Target, the TipAS antibiotic-recognition domain protein from Aerococcus: MKKSDRKQKKALAIKRKRDKQEVKHKWGSEKLHETEMNWQSYDPKEKQDMVAESKAVFKALAQLKNEETDSQKLQEAMQRWHRFIGLSYEPSLEILRGLSYVYRDDERFRKNLSQFDPDLPDFLFGAINNYVDSLEEIWLQEQVNTLEEKH

Starting design, a 94-residue minibinder: RERLRELKEEFREIWKERFTNFKNELRGEDDSEDVDELFSPDFLDQDEFFDEDEPLPSFMRRLFLKFRALSRRYAQYKGGRYAYIFYPSFFLLN

A model of the two together, with the target as the first chain:
């Protein structure tokens, strides 16, 4: 390992420690423990694949920023994003919608996402909300159908 | 109709539980009873929230919209760090 690679690896470790303390402050130790246990269950190859998958997910979404909201390509890319989010634990639809606000409003996430495309944060805000809205509408229609069948 | 009212109340309770579970997913060390009051679904406990003539699909949609607004406000209050869910990967976006 080159000397520059070792310095980069150390800097990344310091950043991860700082972010971990921030999450503990906001989310509590139980969520931190659950995510750490899930992350520790992956070997180094799996972790590398997860990193590569994160980049592929956001790159694919950036390439779809001009697609219609009902596009099958966009739907498949949003499902890929949903599965990626679910690697740590299964998120509620409320959590997924909350990420749209983080992507739009949190300066760190905006900066990182903008590296794929300057429009990506605002595009993701809309795409995530449309995706979650359609899942909620499906769920609502199923509840309506179930309740009306009791008539 | 009596049956319709019972179904509306059942659906109301399902949403109250969903929102409570959502808040618990995001509960942190800095939460307090004041925060819980700010994000309470109190409107669901008011009898005037029911309209006996409202069709069930309309009632369920209205309830969904109110919970969506409440969930949005709570998520915005919790702010920027869902990063724990994607902890290793988000710091490699750059």

The site was long and mostly helical. Binder helices 1 and 4 lay against target W139, L140, V144 and L147, passed the charged E94, R97, D133 and E136, and reached a largely nonpolar surface around I95, L99 and V102. All structures and binding effects described here were computed, and none was measured.

## Variant 1: R1->S, L7->M

R1->S and L7->M on the binder: predicted binding sharply up against the starting design. Position 1 gave up its hydrogen bond to target H151, while M7 kept leucine's contact with target L147 and also reached E148 and H151. The pose shifted, and binder R3 formed hydrogen bonds to the target backbone at E148 and H151. A better grip on this end of the target may explain the gain, though neither change was tested separately. This variant became the parent.

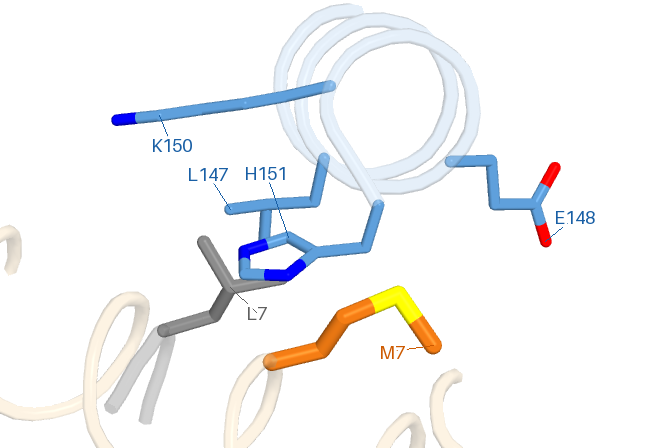
Binder L7->M, with the old side chain gray, the new one orange, and target L147, E148, K150 and H151 blue. Dashes in these pictures mark polar contacts in a single prediction; the description keeps to bonds found in a majority of the models.

## Variant 2: L26->F, R68->Y

As a pair, L26->F and R68->Y were predicted to loosen binding relative to the parent. F26 traded target W27 and I95 for K31. Y68 removed a positive charge near target R97 and hydrogen-bonded to Y101. That looked favorable locally, so the lost nonpolar packing at position 26 may have been the cost.

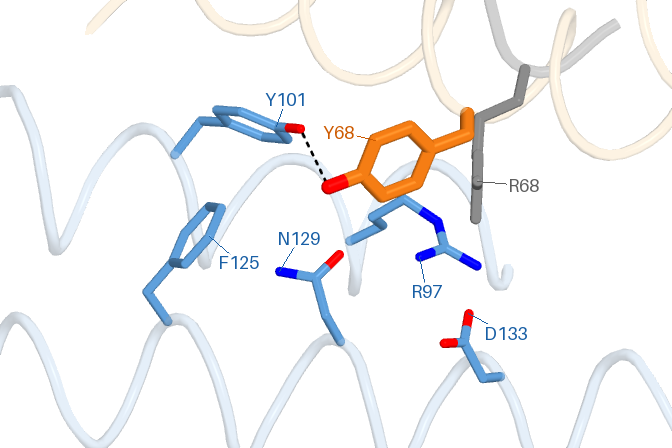
Binder R68->Y near target R97, Y101 and D133.

## Variant 3: F67->N, I85->K

Our model estimated that F67->N with I85->K left binding about the same. N67 stayed against target E94 and added a hydrogen bond, whereas K85 lost isoleucine's contacts with target W27, K31 and Y89. In the shifted pose, binder F64 settled onto target W139 and L140, perhaps compensating. Neither change was kept.

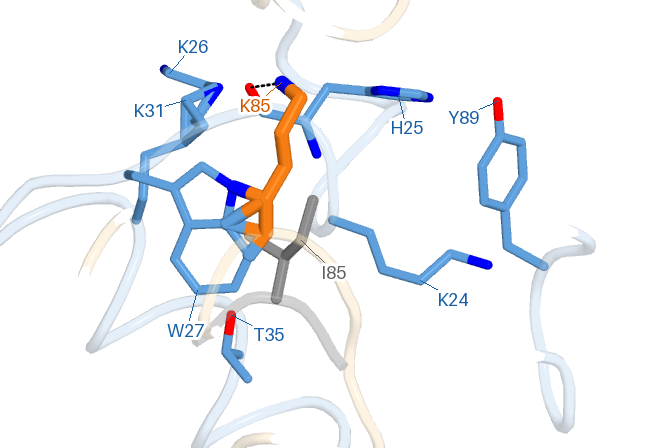
Binder I85->K near target W27, K31, T35 and Y89.

## Variant 4: R72->K, G79->R, Y82->I

R72->K, G79->R and Y82->I on the binder: predicted binding up on the parent. Position 72 moved from target Y101 to the like-charged R97. Where glycine had made no lasting contact, R79 lay against target Y101 and formed a salt bridge with D105. I82 lost tyrosine's hydrogen bond to the target backbone but fitted against G98, L99 and V102, a surface suited to an aliphatic side chain. The credit could not be divided, and all three changes entered the new parent.

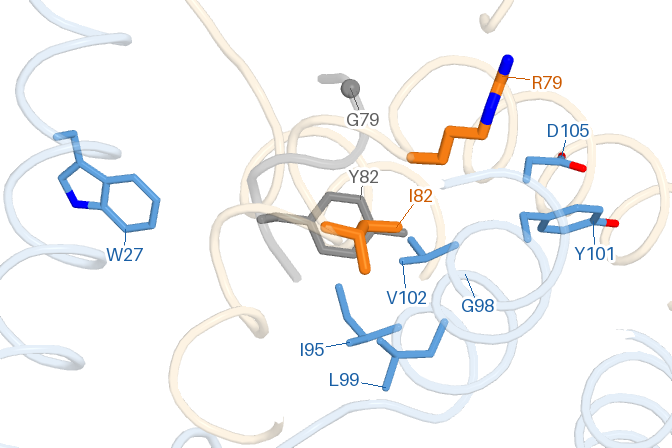
Binder Y82->I and G79->R with target G98, L99, Y101, V102 and D105.

## Variant 5: E29->V, L92->M

The E29->V, L92->M variant was expected to bind about as tightly as the parent. Loop position 29 stayed off the interface. M92 retained target W39 and reached M50 as well, without evident benefit, so the parent stood.

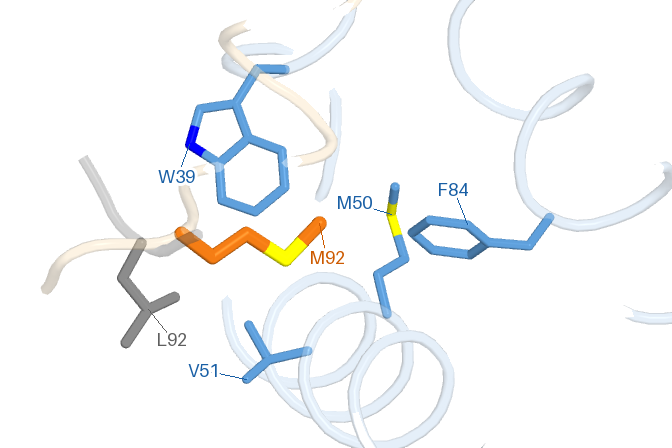
Binder L92->M beside target W39 and M50.

## Variant 6: E10->H, S32->Q, A83->V

By our model's estimate, E10->H, S32->Q and A83->V diminished binding. H10 lost glutamate's salt bridge to target K150 and hydrogen bond to H151, Q32 remained uninvolved, and V83 exchanged target F109 for the acidic D106. The pose moved, and binder R3 lost its hydrogen bonds to the target backbone. A looser hold on the target's C-terminal end was one plausible cause.

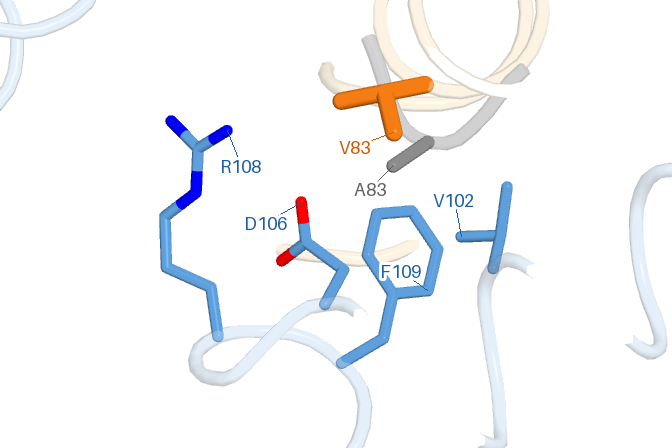
Binder A83->V among target V102, D106 and F109.

## Variant 7: M7->L, E9->R, R79->Q

M7->L, E9->R and R79->Q on the binder: predicted binding flat, parent retained. L7 touched target K150 and H151, and binder R3 switched its hydrogen bonding to the backbone of target K150. Position 9 made no stable contact. Q79 kept target Y101 and replaced the salt bridge to D105 with a hydrogen bond, so contacts were largely rearranged.

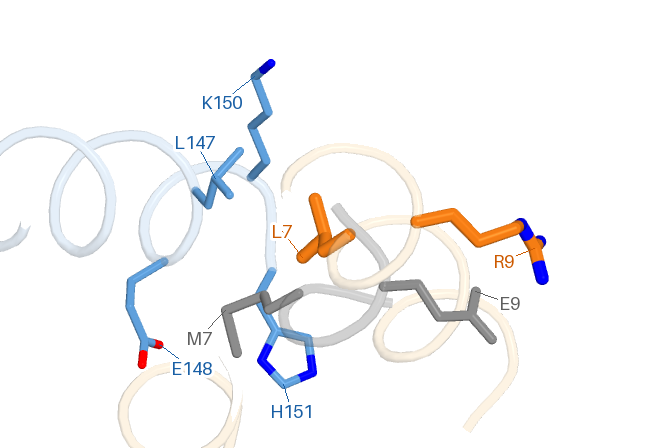
Binder M7->L and E9->R with target L147, E148, K150 and H151.

## Variant 8: E10->Y, R79->K

Taken as a whole, the E10->Y, R79->K variant matched the parent in computed binding and was set aside. Y10 kept only target L147, while K79 preserved the charge pairing with target D105. As the pose shifted, binder F11 gained target Q143 and V144, possibly offsetting the lost salt bridge at position 10.

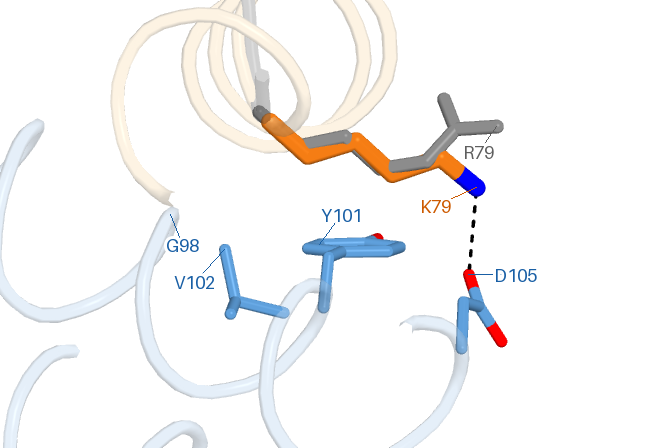
Binder R79->K beside target Y101 and D105.

## Variant 9: S71->R, K72->R

Our model estimated that S71->R with K72->R greatly diminished binding. Serine had only grazed target E94. R71 formed salt bridges with target E94 and E136, and R72 with D133, but both sat close to target R97. Crowding more bulk and positive charge there may have outweighed the new pairings.

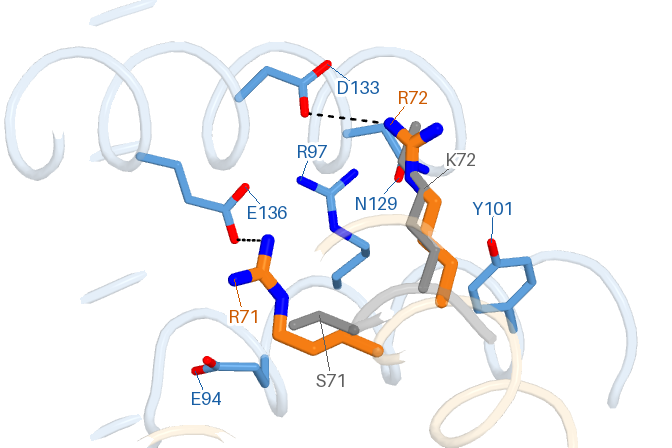
Binder S71->R and K72->R among target E94, R97, D133 and E136.

## Variant 10: R3->G, A75->K

R3->G and A75->K on the binder: predicted binding far below the parent. G3 lost all of arginine's contacts, including the hydrogen bonds to the target backbone, and glycine also tends to destabilize helices. K75 left target Y101 for G98 as the pose shifted, suggesting that a long, charged side chain fitted poorly where alanine had been. Either change could have been responsible.

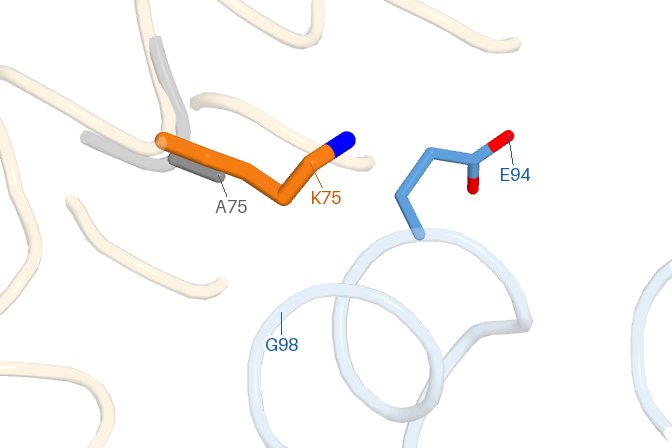
Binder A75->K near target E94 and G98, with the old binder laid onto the new pose.

## Variant 11: F64->H, F91->L

The F64->H, F91->L variant was predicted to hold the target about as tightly as the parent, which stayed in place. H64 kept a ring against target E136 and L140 and added a hydrogen bond to E136. L91 let go of target R108, F109 and N112, so those contacts were apparently dispensable or compensated.

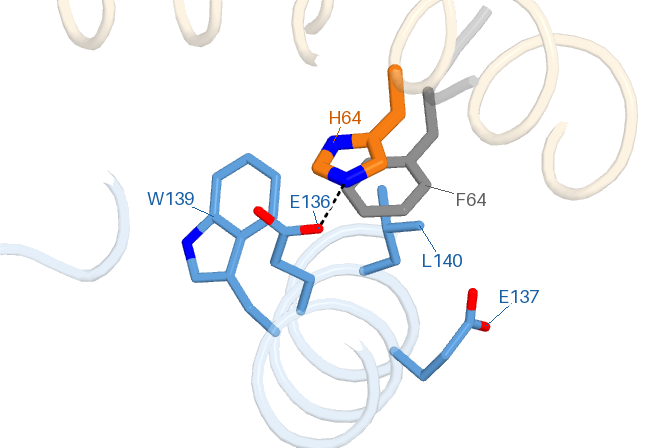
Binder F64->H beside target E136, W139 and L140.

## Variant 12: R79->P, Y84->E

In our model, R79->P with Y84->E made little difference to binding, and neither was kept. P79 lost target Y101 and D105 and merely brushed V102, while E84 scarcely reached target L32, where tyrosine had rested. The contacts did not clearly explain why these losses were tolerated.

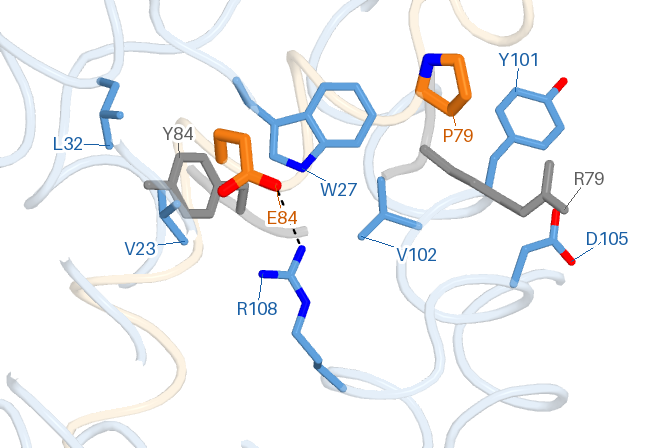
Binder R79->P and Y84->E with target L32, Y101, V102 and D105.

## Variant 13: R61->Y, Y84->W, L92->F

R61->Y, Y84->W and L92->F on the binder: modelled binding level, parent unchanged. Y61 gave up a salt bridge to target E137. W84 and F92 met the same target residues as before, L32 and W39, so their added bulk found no new partners.

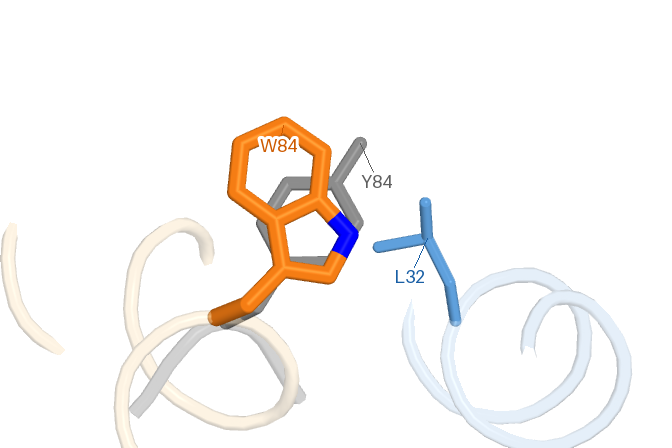
Binder Y84->W beside target L32.

## Variant 14: M7->L, W15->L

The M7->L, W15->L variant was predicted to bind more tightly than the parent, and replaced it. L7 moved from target L147 and E148 to K150 while keeping H151, and binder R3 again bonded to the backbone of target K150. L15 touched target W139, as tryptophan had. Because M7->L also appeared in the neutral variant 7, the smaller residue at 15 may have helped, but no variant isolated it.

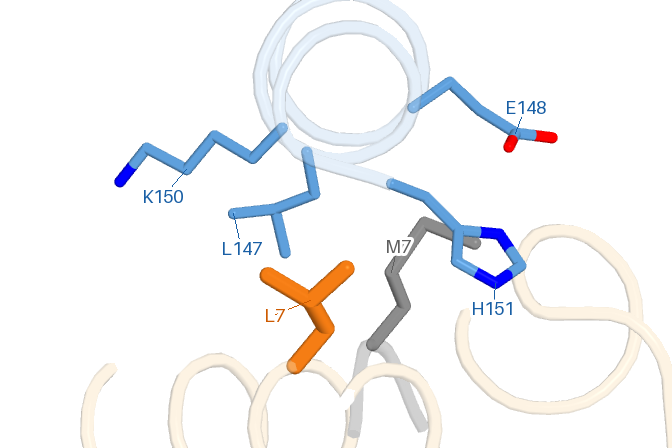
Binder M7->L beside target L147, E148, K150 and H151.

## Variant 15: E10->S, F64->W

Our model estimated that E10->S with F64->W hardly altered binding, and the parent stood. S10 lost target L147 and the salt bridge to K150, again suggesting that this pairing was optional. W64 covered target E136, W139 and L140, just as phenylalanine had.

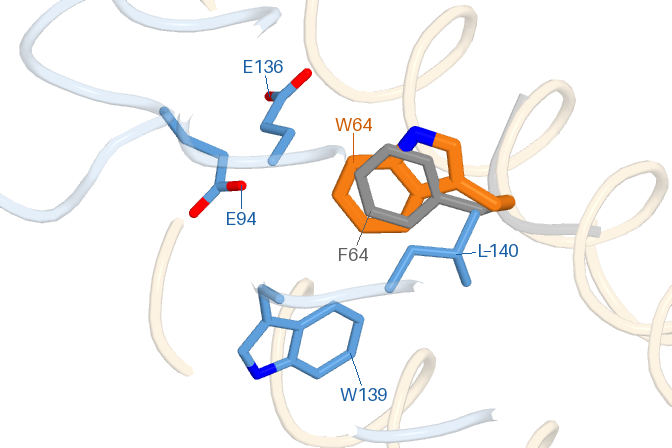
Binder F64->W with target E136, W139 and L140.

## Variant 16: A83->R, F86->V

A83->R and F86->V on the binder: predicted binding flat, neither carried forward. In a shifted pose, R83 added target F109 and a salt bridge to D106. The smaller V86 lost target Y89 and I95 but made a backbone hydrogen bond to S88. Gains and losses may have cancelled.

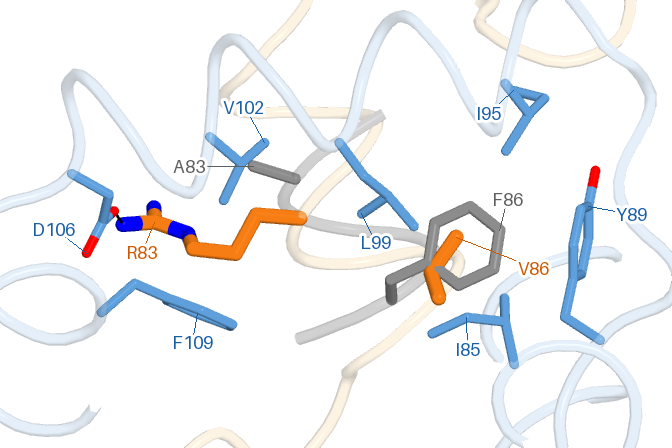
Binder A83->R and F86->V with target Y89, I95, L99, D106 and F109.

## Variant 17: L4->I, K72->R, Y84->E

Taken together, L4->I, K72->R and Y84->E were expected to bind the target much as the parent did, and were not adopted. I4 kept target H151, while R72 and E84 gained salt bridges to target D133 and R108, respectively. Tolerance of K72->R here pointed to S71->R, alone or in combination, as the likelier problem in variant 9.

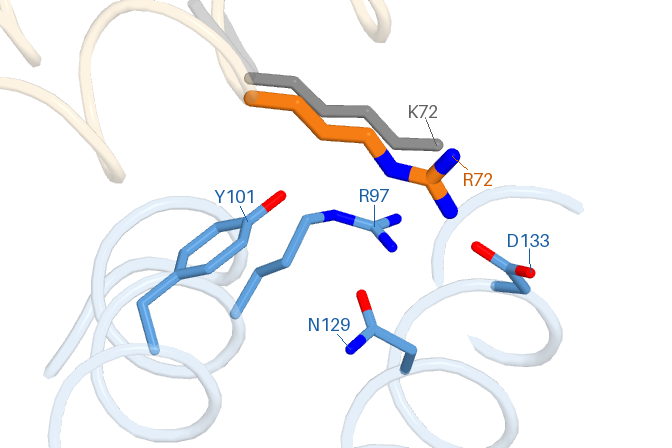
Binder K72->R near target R97 and D133.

## The best design and what the predictions favor

Variant 14 ranked highest, with predicted binding far above the start and a confidently modelled interface. It carried R1->S, W15->L, R72->K, G79->R and Y82->I, with position 7 back at leucine.

Final design: SERLRELKEEFREILKERFTNFKNELRGEDDSEDVDELFSPDFLDQDEFFDEDEPLPSFMRRLFLKFRALSKRYAQYKRGRIAYIFYPSFFLLN

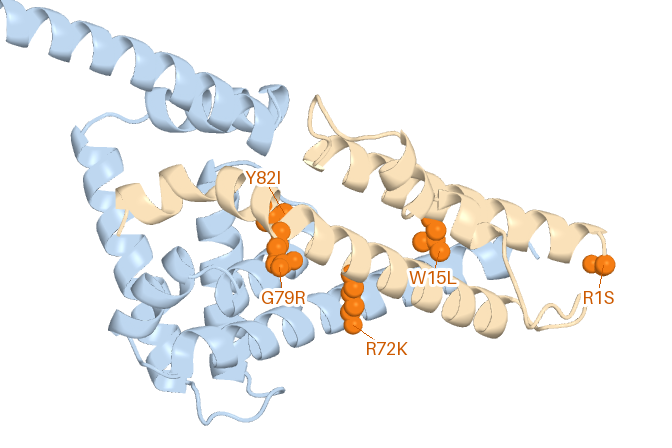
The final complex, with the target pale blue, the binder pale orange and side chains that differ from the start as orange spheres.

The predictions favor extended nonpolar packing with a polar anchor at one end. Binder F11, I14, L15, M60 and a ring at 64 cover the target helix from W139 to L147. Beyond it, binder R3 bonds to the target backbone, with leucine or methionine at 7 alongside. Binder F22, L26, I82 and F86 supply hydrophobic side chains for the surface around target I95 and L99, and binder F90 rests against target F58 and F109. Several of these positions were never varied, so their importance is inferred from contacts alone.

Binder positions 10, 79, 84 and 92 accepted varied chemistry, and extra salt bridges did not reliably improve predicted binding. The predictions favor keeping binder 71 and 75 small, and disfavor crowding positive charge beside target R97, removing the binder's R3 anchor or pulling binder 26 away from target I95. Each of these cautions rests on changes made in combination.